The target is an archaeal type II toxin-antitoxin system RelE/ParE family toxin.

Target sequence: MAWKVRYHKKAIKFLEKLDEGKRSILLSKIQELVNSLESGVLPIQRMDIKRLKGVWDGFLRLRVGEVRIIFKINVEDETIFIYSIHFREKVY

Starting minibinder sequence: MTPIEKALELFVKRAKENGGKVEKAYLVKRGKRYRFVIKAKESEELIPLAKRLSKEFMEELSKEDPELASLIRGVLFLPAVGQ

Predicted structure:
Amino acid sequence: MAWKVRYHKKAIKFLEKLDEGKRSILLSKIQELVNSLESGVLPIQRMDIKRLKGVWDGFLRLRVGEVRIIFKINVEDETIFIYSIHFREKVY
Amino acid sequence: MTPIEKALELFVKRAKENGGKVEKAYLVKRGKRYRFVIKAKESEELIPLAKRLSKEFMEELSKEDPELASLIRGVLFLPAVGQ
């Protein structure tokens, strides 16, 4: 059974506003995250992932150029939940 | 101790013997199958170690106890401070 990706509606809206090139790059990175989890490792160092703190405790951040993808992993459900996607000038 | 718990302990022992800095390990059950979750210190060596050990362990277990091997969904290595 494969890892599933679910998107919060605000992440979907962000993706819909991107040009096709940038959208394709982000979706490819999310797929790379899925593939890594299916191979048995969360690729923190390799994929520039950091654990968030404070009110974001339990969330992870994947950096893709100027873009930050905020997500969570549920191991029991084998689900990656993409909570938000934004540019660094709008993130934080 | 159940056979699946003994399998997890054996996997952890092997990981440590091969230089893995395992801090915690546990089972995650979904239905009748289990995932091994290994909390280990991050390092660039962790990814190749995880892939090699998981493959070798499952191959050996499949020969020795195929029914038990069929109950293992896979192994997931996480950062020690994550999730």

All structures and binding effects below were computed with a model, not measured.

## Candidate 1: E42I

The predicted binding outlook for E42I was strongly positive, and this candidate became the template, the design on which further mutations were made. The starting binder could not be placed reliably on the target, so there were no earlier contacts to compare. The new Ile42, in a binder loop, made no consistent contact itself. Removing a negative charge near a hydrophobic part of the target may have helped, but the contacts did not explain the gain.

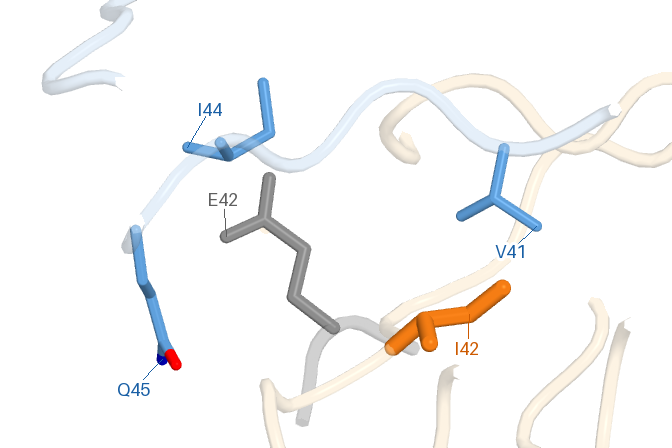
E42I, with the old side chain in gray, the new one in orange, and target Val41, Ile44 and Gln45 in blue. Only one of the repeated predictions is pictured each time, with dashes for its possible hydrogen bonds; a bond that most other predictions lack is treated as absent in the text.

## Candidate 2: V81W

Variant V81W behaved in the model much like the template and was not kept. Val81, in a binder loop, had only grazed target Arg51, whereas tryptophan lay against target Ile44, Lys50 and Arg51. Elsewhere, binder Arg30 lost its hydrogen bond to the backbone of target Glu76, which may have offset the extra packing.

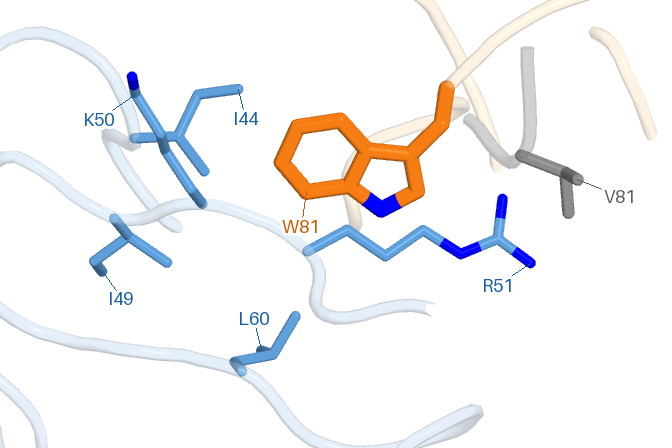
V81W with target Ile44, Ile49, Lys50, Arg51 and Leu60.

## Candidate 3: V28L/R30L/A50L

With V28L/R30L/A50L, the binder's predicted affinity fell sharply, and the template stayed. In the binder's first strand, Val28 had rested on target Val75 and Glu76, while Arg30 had formed a salt bridge with target Glu78 and hydrogen bonds to the nearby backbone. Ala50, in the second helix, had brushed target Val41. The mutant had no reliable binding mode. Leucine cannot replace arginine's polar bonds and may have crowded the other sites, but these effects were not separated.

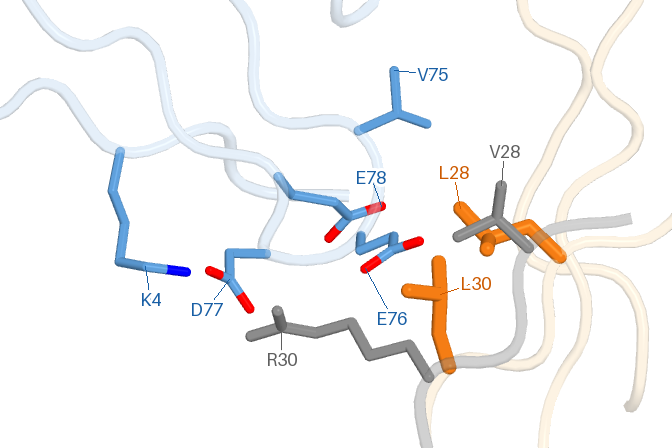
R30L and V28L with target Lys4, Val75, Glu76, Asp77 and Glu78.

## Candidate 4: R35Y

R35Y, in the binder's second strand, favored predicted binding and joined the template. Arg35 had formed a salt bridge with target Glu78. Tyrosine instead hydrogen-bonded to target Trp3 and Glu78 and packed against Val75 and Glu78. A ring tipped with a hydroxyl probably suited this partly greasy, partly polar patch, enough to outweigh the loss of binder Arg30's hydrogen bond to the backbone of target Asp77.

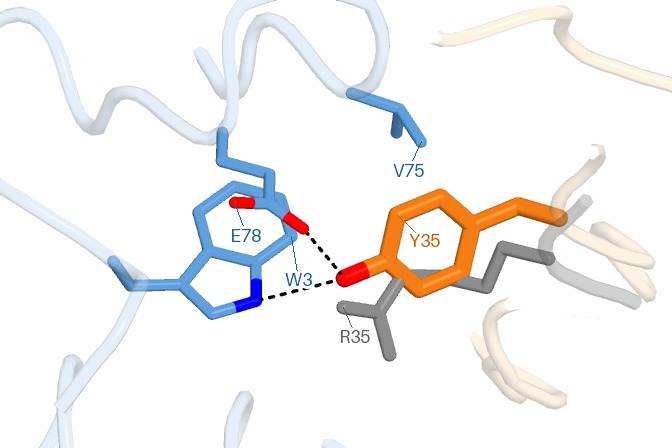
R35Y with target Trp3, Val75 and Glu78.

## Candidate 5: S43N

The computed outlook for S43N was neutral, so the template kept its serine. Both small polar side chains only skimmed target Gln45 from this binder loop, which would explain the indifference. Binder Tyr35 lost its hydrogen bond to target Trp3 at no apparent cost.

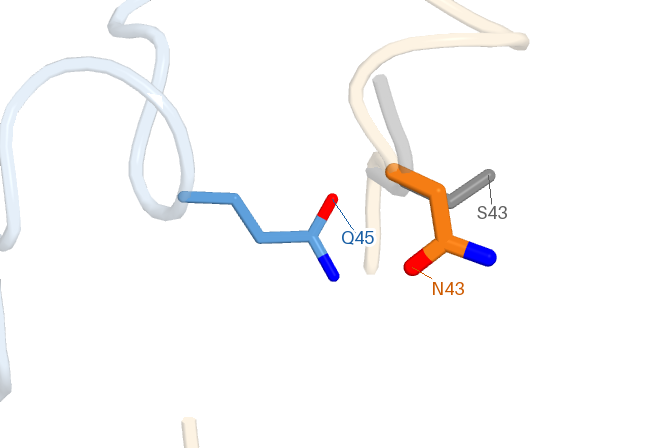
S43N with target Gln45.

## Candidate 6: K41Y

Variant K41Y was modelled as equivalent to the template and was not adopted. Neither lysine nor tyrosine at this binder loop position held a lasting contact with the target, so trading a charge for a ring seemingly changed little at the interface.

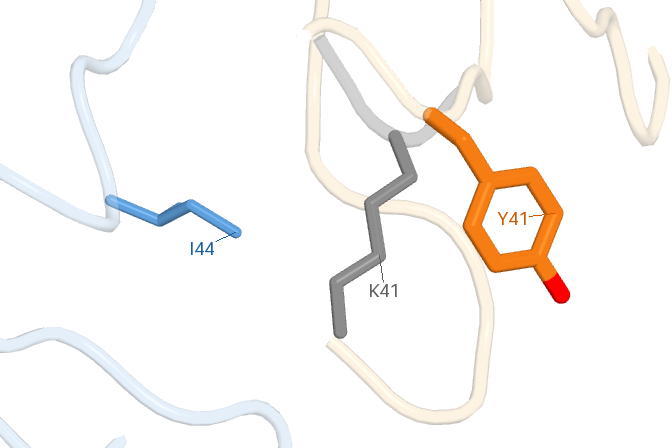
K41Y with target Ile44.

## Candidate 7: K41Y/I47V/V81K

When the binder carried K41Y/I47V/V81K, its predicted affinity rose, and all three mutations entered the template. Binder Tyr41 still made no stable contact. In the second helix, shortening Ile47 to valine preserved packing with target Val41 but gave up target Pro43. Lys81 only grazed target Arg51, against which valine had packed in the outgoing template, while the backbone of binder Pro79 gained a hydrogen bond to that arginine.

The binder may have settled in a way that allowed this bond. K41Y had been neutral alone, but no single mutation could be credited for the result.

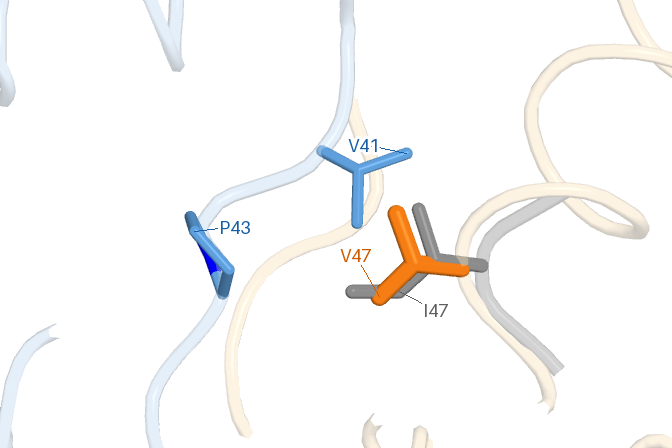
I47V with target Val41 and Pro43.

## Candidate 8: V75Y/Q83W

V75Y/Q83W strongly disfavored binding in the model and was dropped. Position 75, in the binder's third strand, touched target Gly40 lightly with either residue. The binder's terminal Gln83 had packed against target Ile44 and made a backbone-to-backbone hydrogen bond with Arg51. Tryptophan spread across target Ile44, Ile49, Lys50, Arg51 and Leu60 but lost that bond.

Binder Lys51 gained a hydrogen bond to target Ser39, yet binder Glu23, Tyr35 and Val37 lost their respective contacts with target Arg51, Trp3 and Val75. The added bulk may have shifted the wider interface.

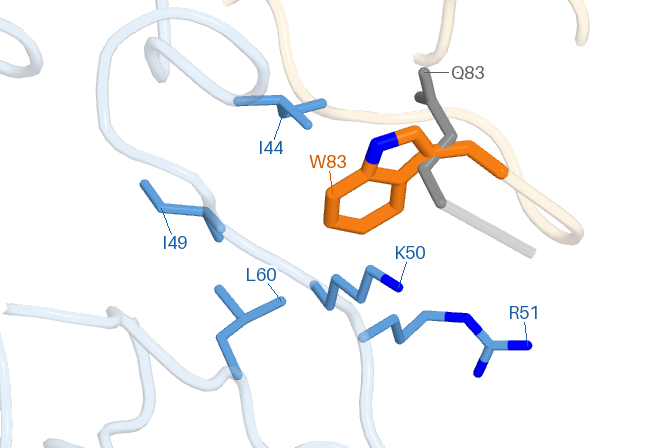
Q83W with target Ile44, Ile49, Lys50, Arg51 and Leu60.

## Candidate 9: Y35R

The predicted outlook for the reversion Y35R was negative, and tyrosine stayed. Arginine recovered its salt bridge with target Glu78 but gave up the hydrogen bonds and ring packing around target Trp3, Val75 and Glu78. Binder Glu23 and Gln83 also lost their bonds to target Arg51, and binder Val37 came off target Val75. The preference for tyrosine thus held in both directions, on different templates.

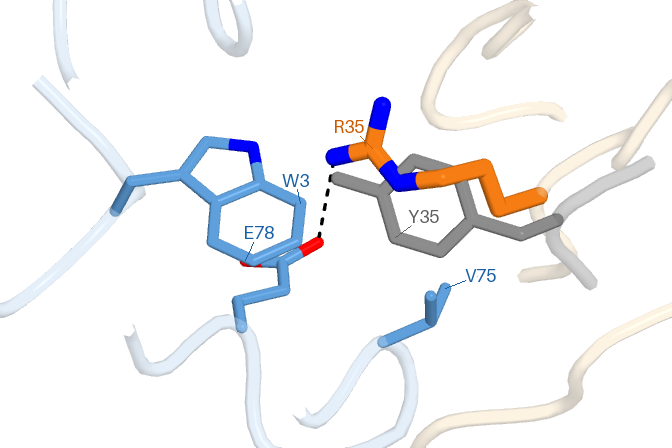
Y35R with target Trp3, Val75 and Glu78.

## Candidate 10: L76G/L78F/K81N

Variant L76G/L78F/K81N behaved as a severely compromised binder in the prediction and was set aside. In the binder's third strand, Leu76 had nestled against target Trp3, Leu37, Gly40 and Val75, with Leu78 lightly touching target Leu37, Leu42, Ile73 and Val75. Binder Lys81 had just reached target Arg51. No dependable placement remained afterward. Glycine removes the side chain and tends to weaken strands, making L76G a plausible cause, though the other mutations could have contributed.

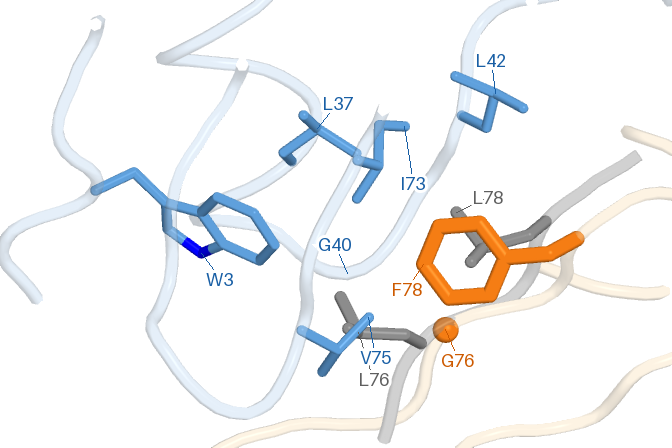
L78F and L76G with target Trp3, Leu37, Gly40, Leu42, Ile73 and Val75.

## Candidate 11: E44G/L76P

With E44G/L76P, expected affinity dropped steeply, leaving the template unchanged. Glu44, in the binder's second helix, had packed against target Gln45 and hydrogen-bonded to it through its own backbone, while also bonding to the backbone of target Arg46. The model could not dock the mutant with confidence. Glycine would forfeit the side-chain contacts, and proline at binder position 76 would probably distort the strand and spoil leucine's hydrophobic fit. Either might have sufficed.

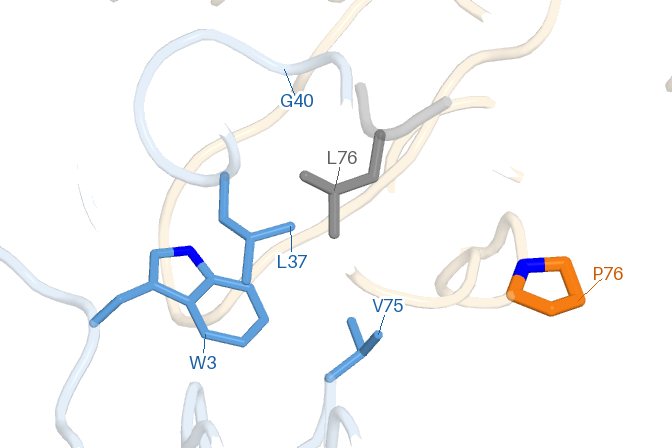
L76P, laid onto the template's pose, with target Trp3, Leu37, Gly40 and Val75.

## Candidate 12: K51S/V75T/L76Q

K51S/V75T/L76Q weighed heavily against predicted binding and was not retained. Binder Lys51 had leaned on target Val41 from the second helix, binder Val75 had skimmed target Gly40, and binder Leu76 had covered the patch around target Trp3 and Leu37. The mutant's position on the target was uncertain. Serine lacks lysine's long aliphatic stem, and the other mutations make nonpolar side chains polar, so lost hydrophobic packing is a reasonable explanation for the set.

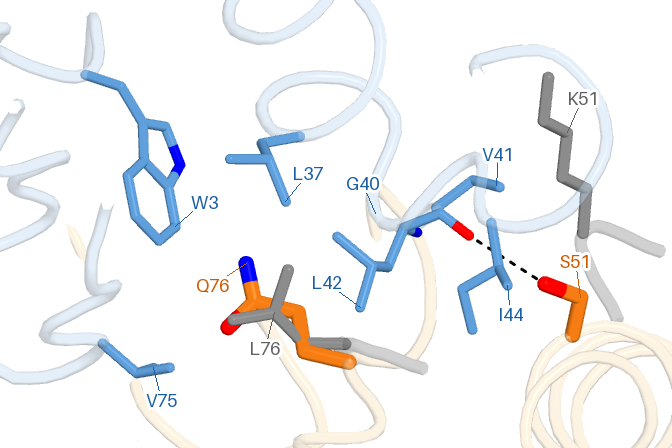
L76Q and K51S with target Trp3, Leu37, Gly40, Val41, Leu42, Ile44 and Val75.

## Candidate 13: R30A

The modelled outlook for R30A was neutral, and the template kept Arg30. Alanine still packed against target Glu78, without the salt bridge to it or the hydrogen bond to the backbone of target Glu76. It also removed a positive charge from beside target Lys4. Relief of that repulsion may have balanced the lost bonds.

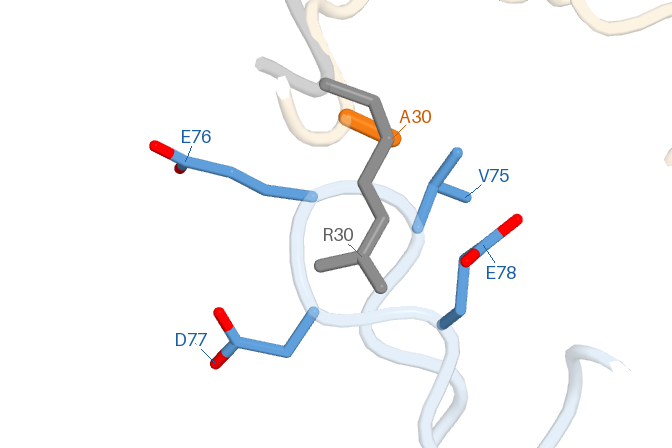
R30A with target Val75, Glu76, Asp77 and Glu78.

## Candidate 14: K39E/S43N

Variant K39E/S43N was predicted to be an improved binder and became the template. Lys39, in the binder's second strand, had placed a positive charge near target Arg51. Glutamate formed a salt bridge there instead, while binder Glu23 lost its own bridge to that arginine. Binder Asn43, like serine, only brushed target Gln45.

In addition, binder Ile42 now packed against target Val41 and Ile44, and binder Val47 reached target Pro43. Since S43N had been neutral on an earlier template, the charge reversal was the likelier contributor, although it was never tested alone.

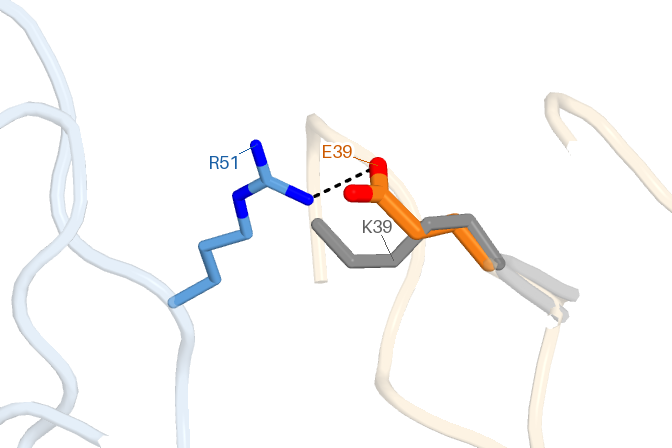
K39E with target Arg51.

## Candidate 15: N43L/P79R

Once the binder carried N43L/P79R, its computed affinity fell a long way, and the pair was discarded. Pro79, in the binder's third strand, had sat against target Ile44, its backbone hydrogen-bonded to target Arg51. Binder Asn43 had made only marginal contact with target Gln45. No convincing complex emerged for the mutant. An arginine near target Arg51 could be repelled, and losing proline would loosen the backbone, but a role for N43L was not excluded.

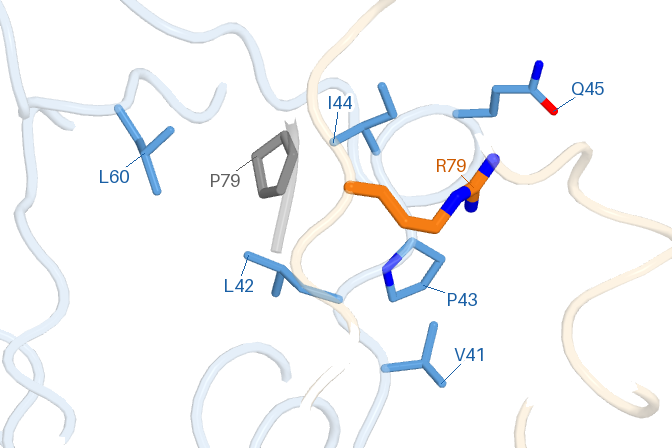
P79R with target Val41, Leu42, Pro43, Ile44, Gln45 and Leu60.

## Candidate 16: R73E/L76D

R73E/L76D was strongly unfavorable to modelled binding, so the template stood. Arg73, in a binder loop, had formed a salt bridge with target Glu78, and glutamate would turn that attraction into repulsion. Aspartate at binder position 76 would push a charge against target Trp3, Leu37 and Val75, where shedding its water should be costly. Both explanations are inferences, since the mutant could not be reliably positioned.

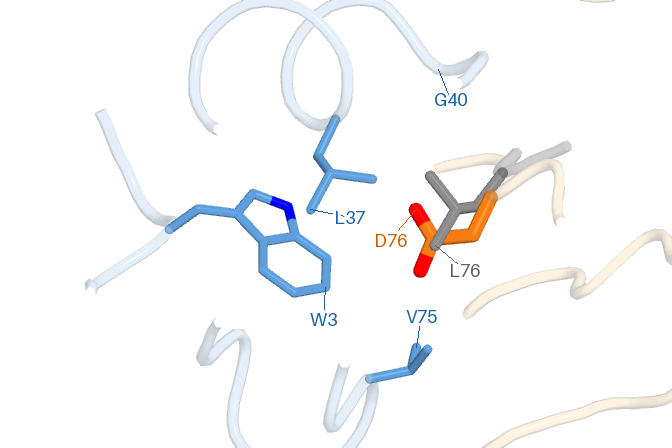
L76D, laid onto the template's pose, with target Trp3, Leu37, Gly40 and Val75.

## Candidate 17: E39Q/A80E/Q83A

The predicted outlook for E39Q/A80E/Q83A was strongly negative, and none of the mutations was kept. Binder Gln39 lost the salt bridge with target Arg51. In the binder's last loop, Glu80 formed one, packing against target Arg51 and Gly58 where alanine had only grazed the arginine. Binder Ala83 gave up target Ile44 and the backbone bond with Arg51, and instead lightly touched target Lys72 and Ile73.

Binder Glu23 and Tyr41 also gained bonds to target Arg51, and Tyr41 replaced binder Ile42 against target Ile44. Meanwhile, binder Tyr35 and Glu44 lost hydrogen bonds to target Trp3 and Gln45, respectively. New salt bridges apparently could not make up for this rearrangement.

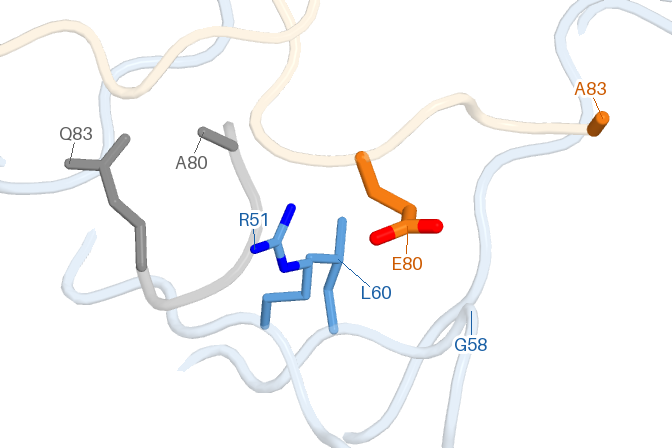
Q83A and A80E, with the old binder laid onto the new pose, beside target Arg51, Gly58 and Leu60.

## Candidate 18: R30E

Variant R30E behaved as a weaker binder in the model and was not adopted. Glutamate packed against target Glu76 and Glu78, but put a negative charge beside Glu78, arginine's former salt-bridge partner. Binder Leu78 and Pro79 gained packing, while binder Val37 and Ile42 lost theirs. Because alanine had been tolerated here, repulsion explains the decline more plausibly than the missing bridge does.

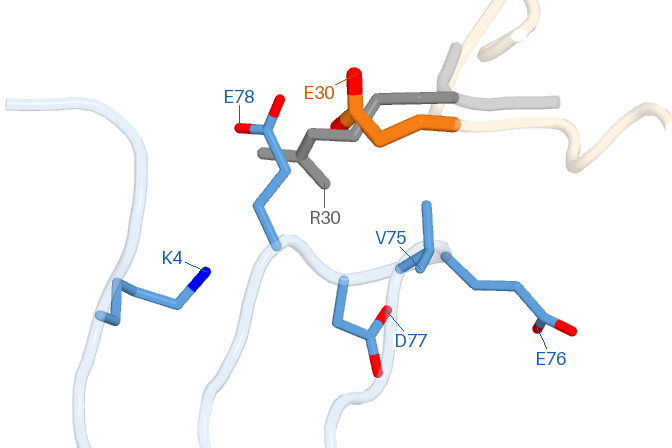
R30E with target Lys4, Val75, Glu76, Asp77 and Glu78.

## Candidate 19: L10K

With L10K, predicted affinity held about steady, and the template was left as it was. Position 10 lies in the binder's first helix, and neither residue made a persistent contact with the target, which probably explains why so different a side chain was tolerated.

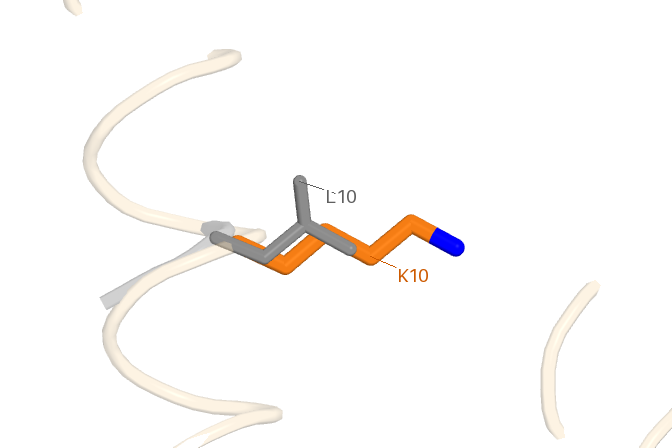
L10K, with no target residue near enough to be drawn.

## The best design and what the target wants

Candidate 14 was the best overall, with far better predicted binding than the start. It carried R35Y/K39E/K41Y/E42I/S43N/I47V/V81K.

Final sequence: MTPIEKALELFVKRAKENGGKVEKAYLVKRGKRYYFVIEAYINEELVPLAKRLSKEFMEELSKEDPELASLIRGVLFLPAKGQ

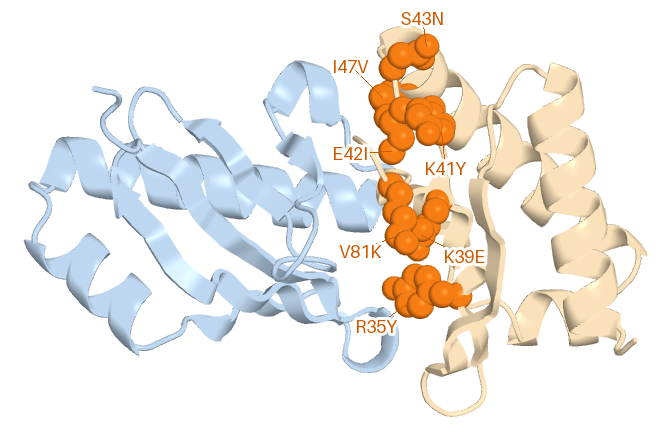
The final complex, with the target in pale blue, the binder in pale orange and side chains that differ from the start as orange spheres.

The predictions favored an interface built around the binder's third strand. Leu76 covered target Trp3, Leu37, Gly40 and Val75, binder Phe77 paired its backbone with target Gly40 and Leu42, and binder Pro79 rested on target Ile44. Binder Ile42, Val47, Ala50 and Lys51 gathered around target Val41, suggesting a need for nonpolar surface there, and isoleucine was much preferred to glutamate at position 42.

Around that core, the model favored matching the target's charges and polar groups. Near target Glu78, this meant tyrosine at binder position 35, arginine or alanine at 30, and probably a positive residue at 73. Target Arg51 appeared best served by glutamate at binder position 39 and backbone hydrogen bonds from binder Pro79 and Gln83.

The predictions argued against an acid at binder position 30. They also argued against glycine, proline or polar residues at 76, arginine at 79 and replacement of Gln83, although those were tested only alongside other mutations. Extra bulk near the binder's C-terminus touched more of the target without improving predicted binding.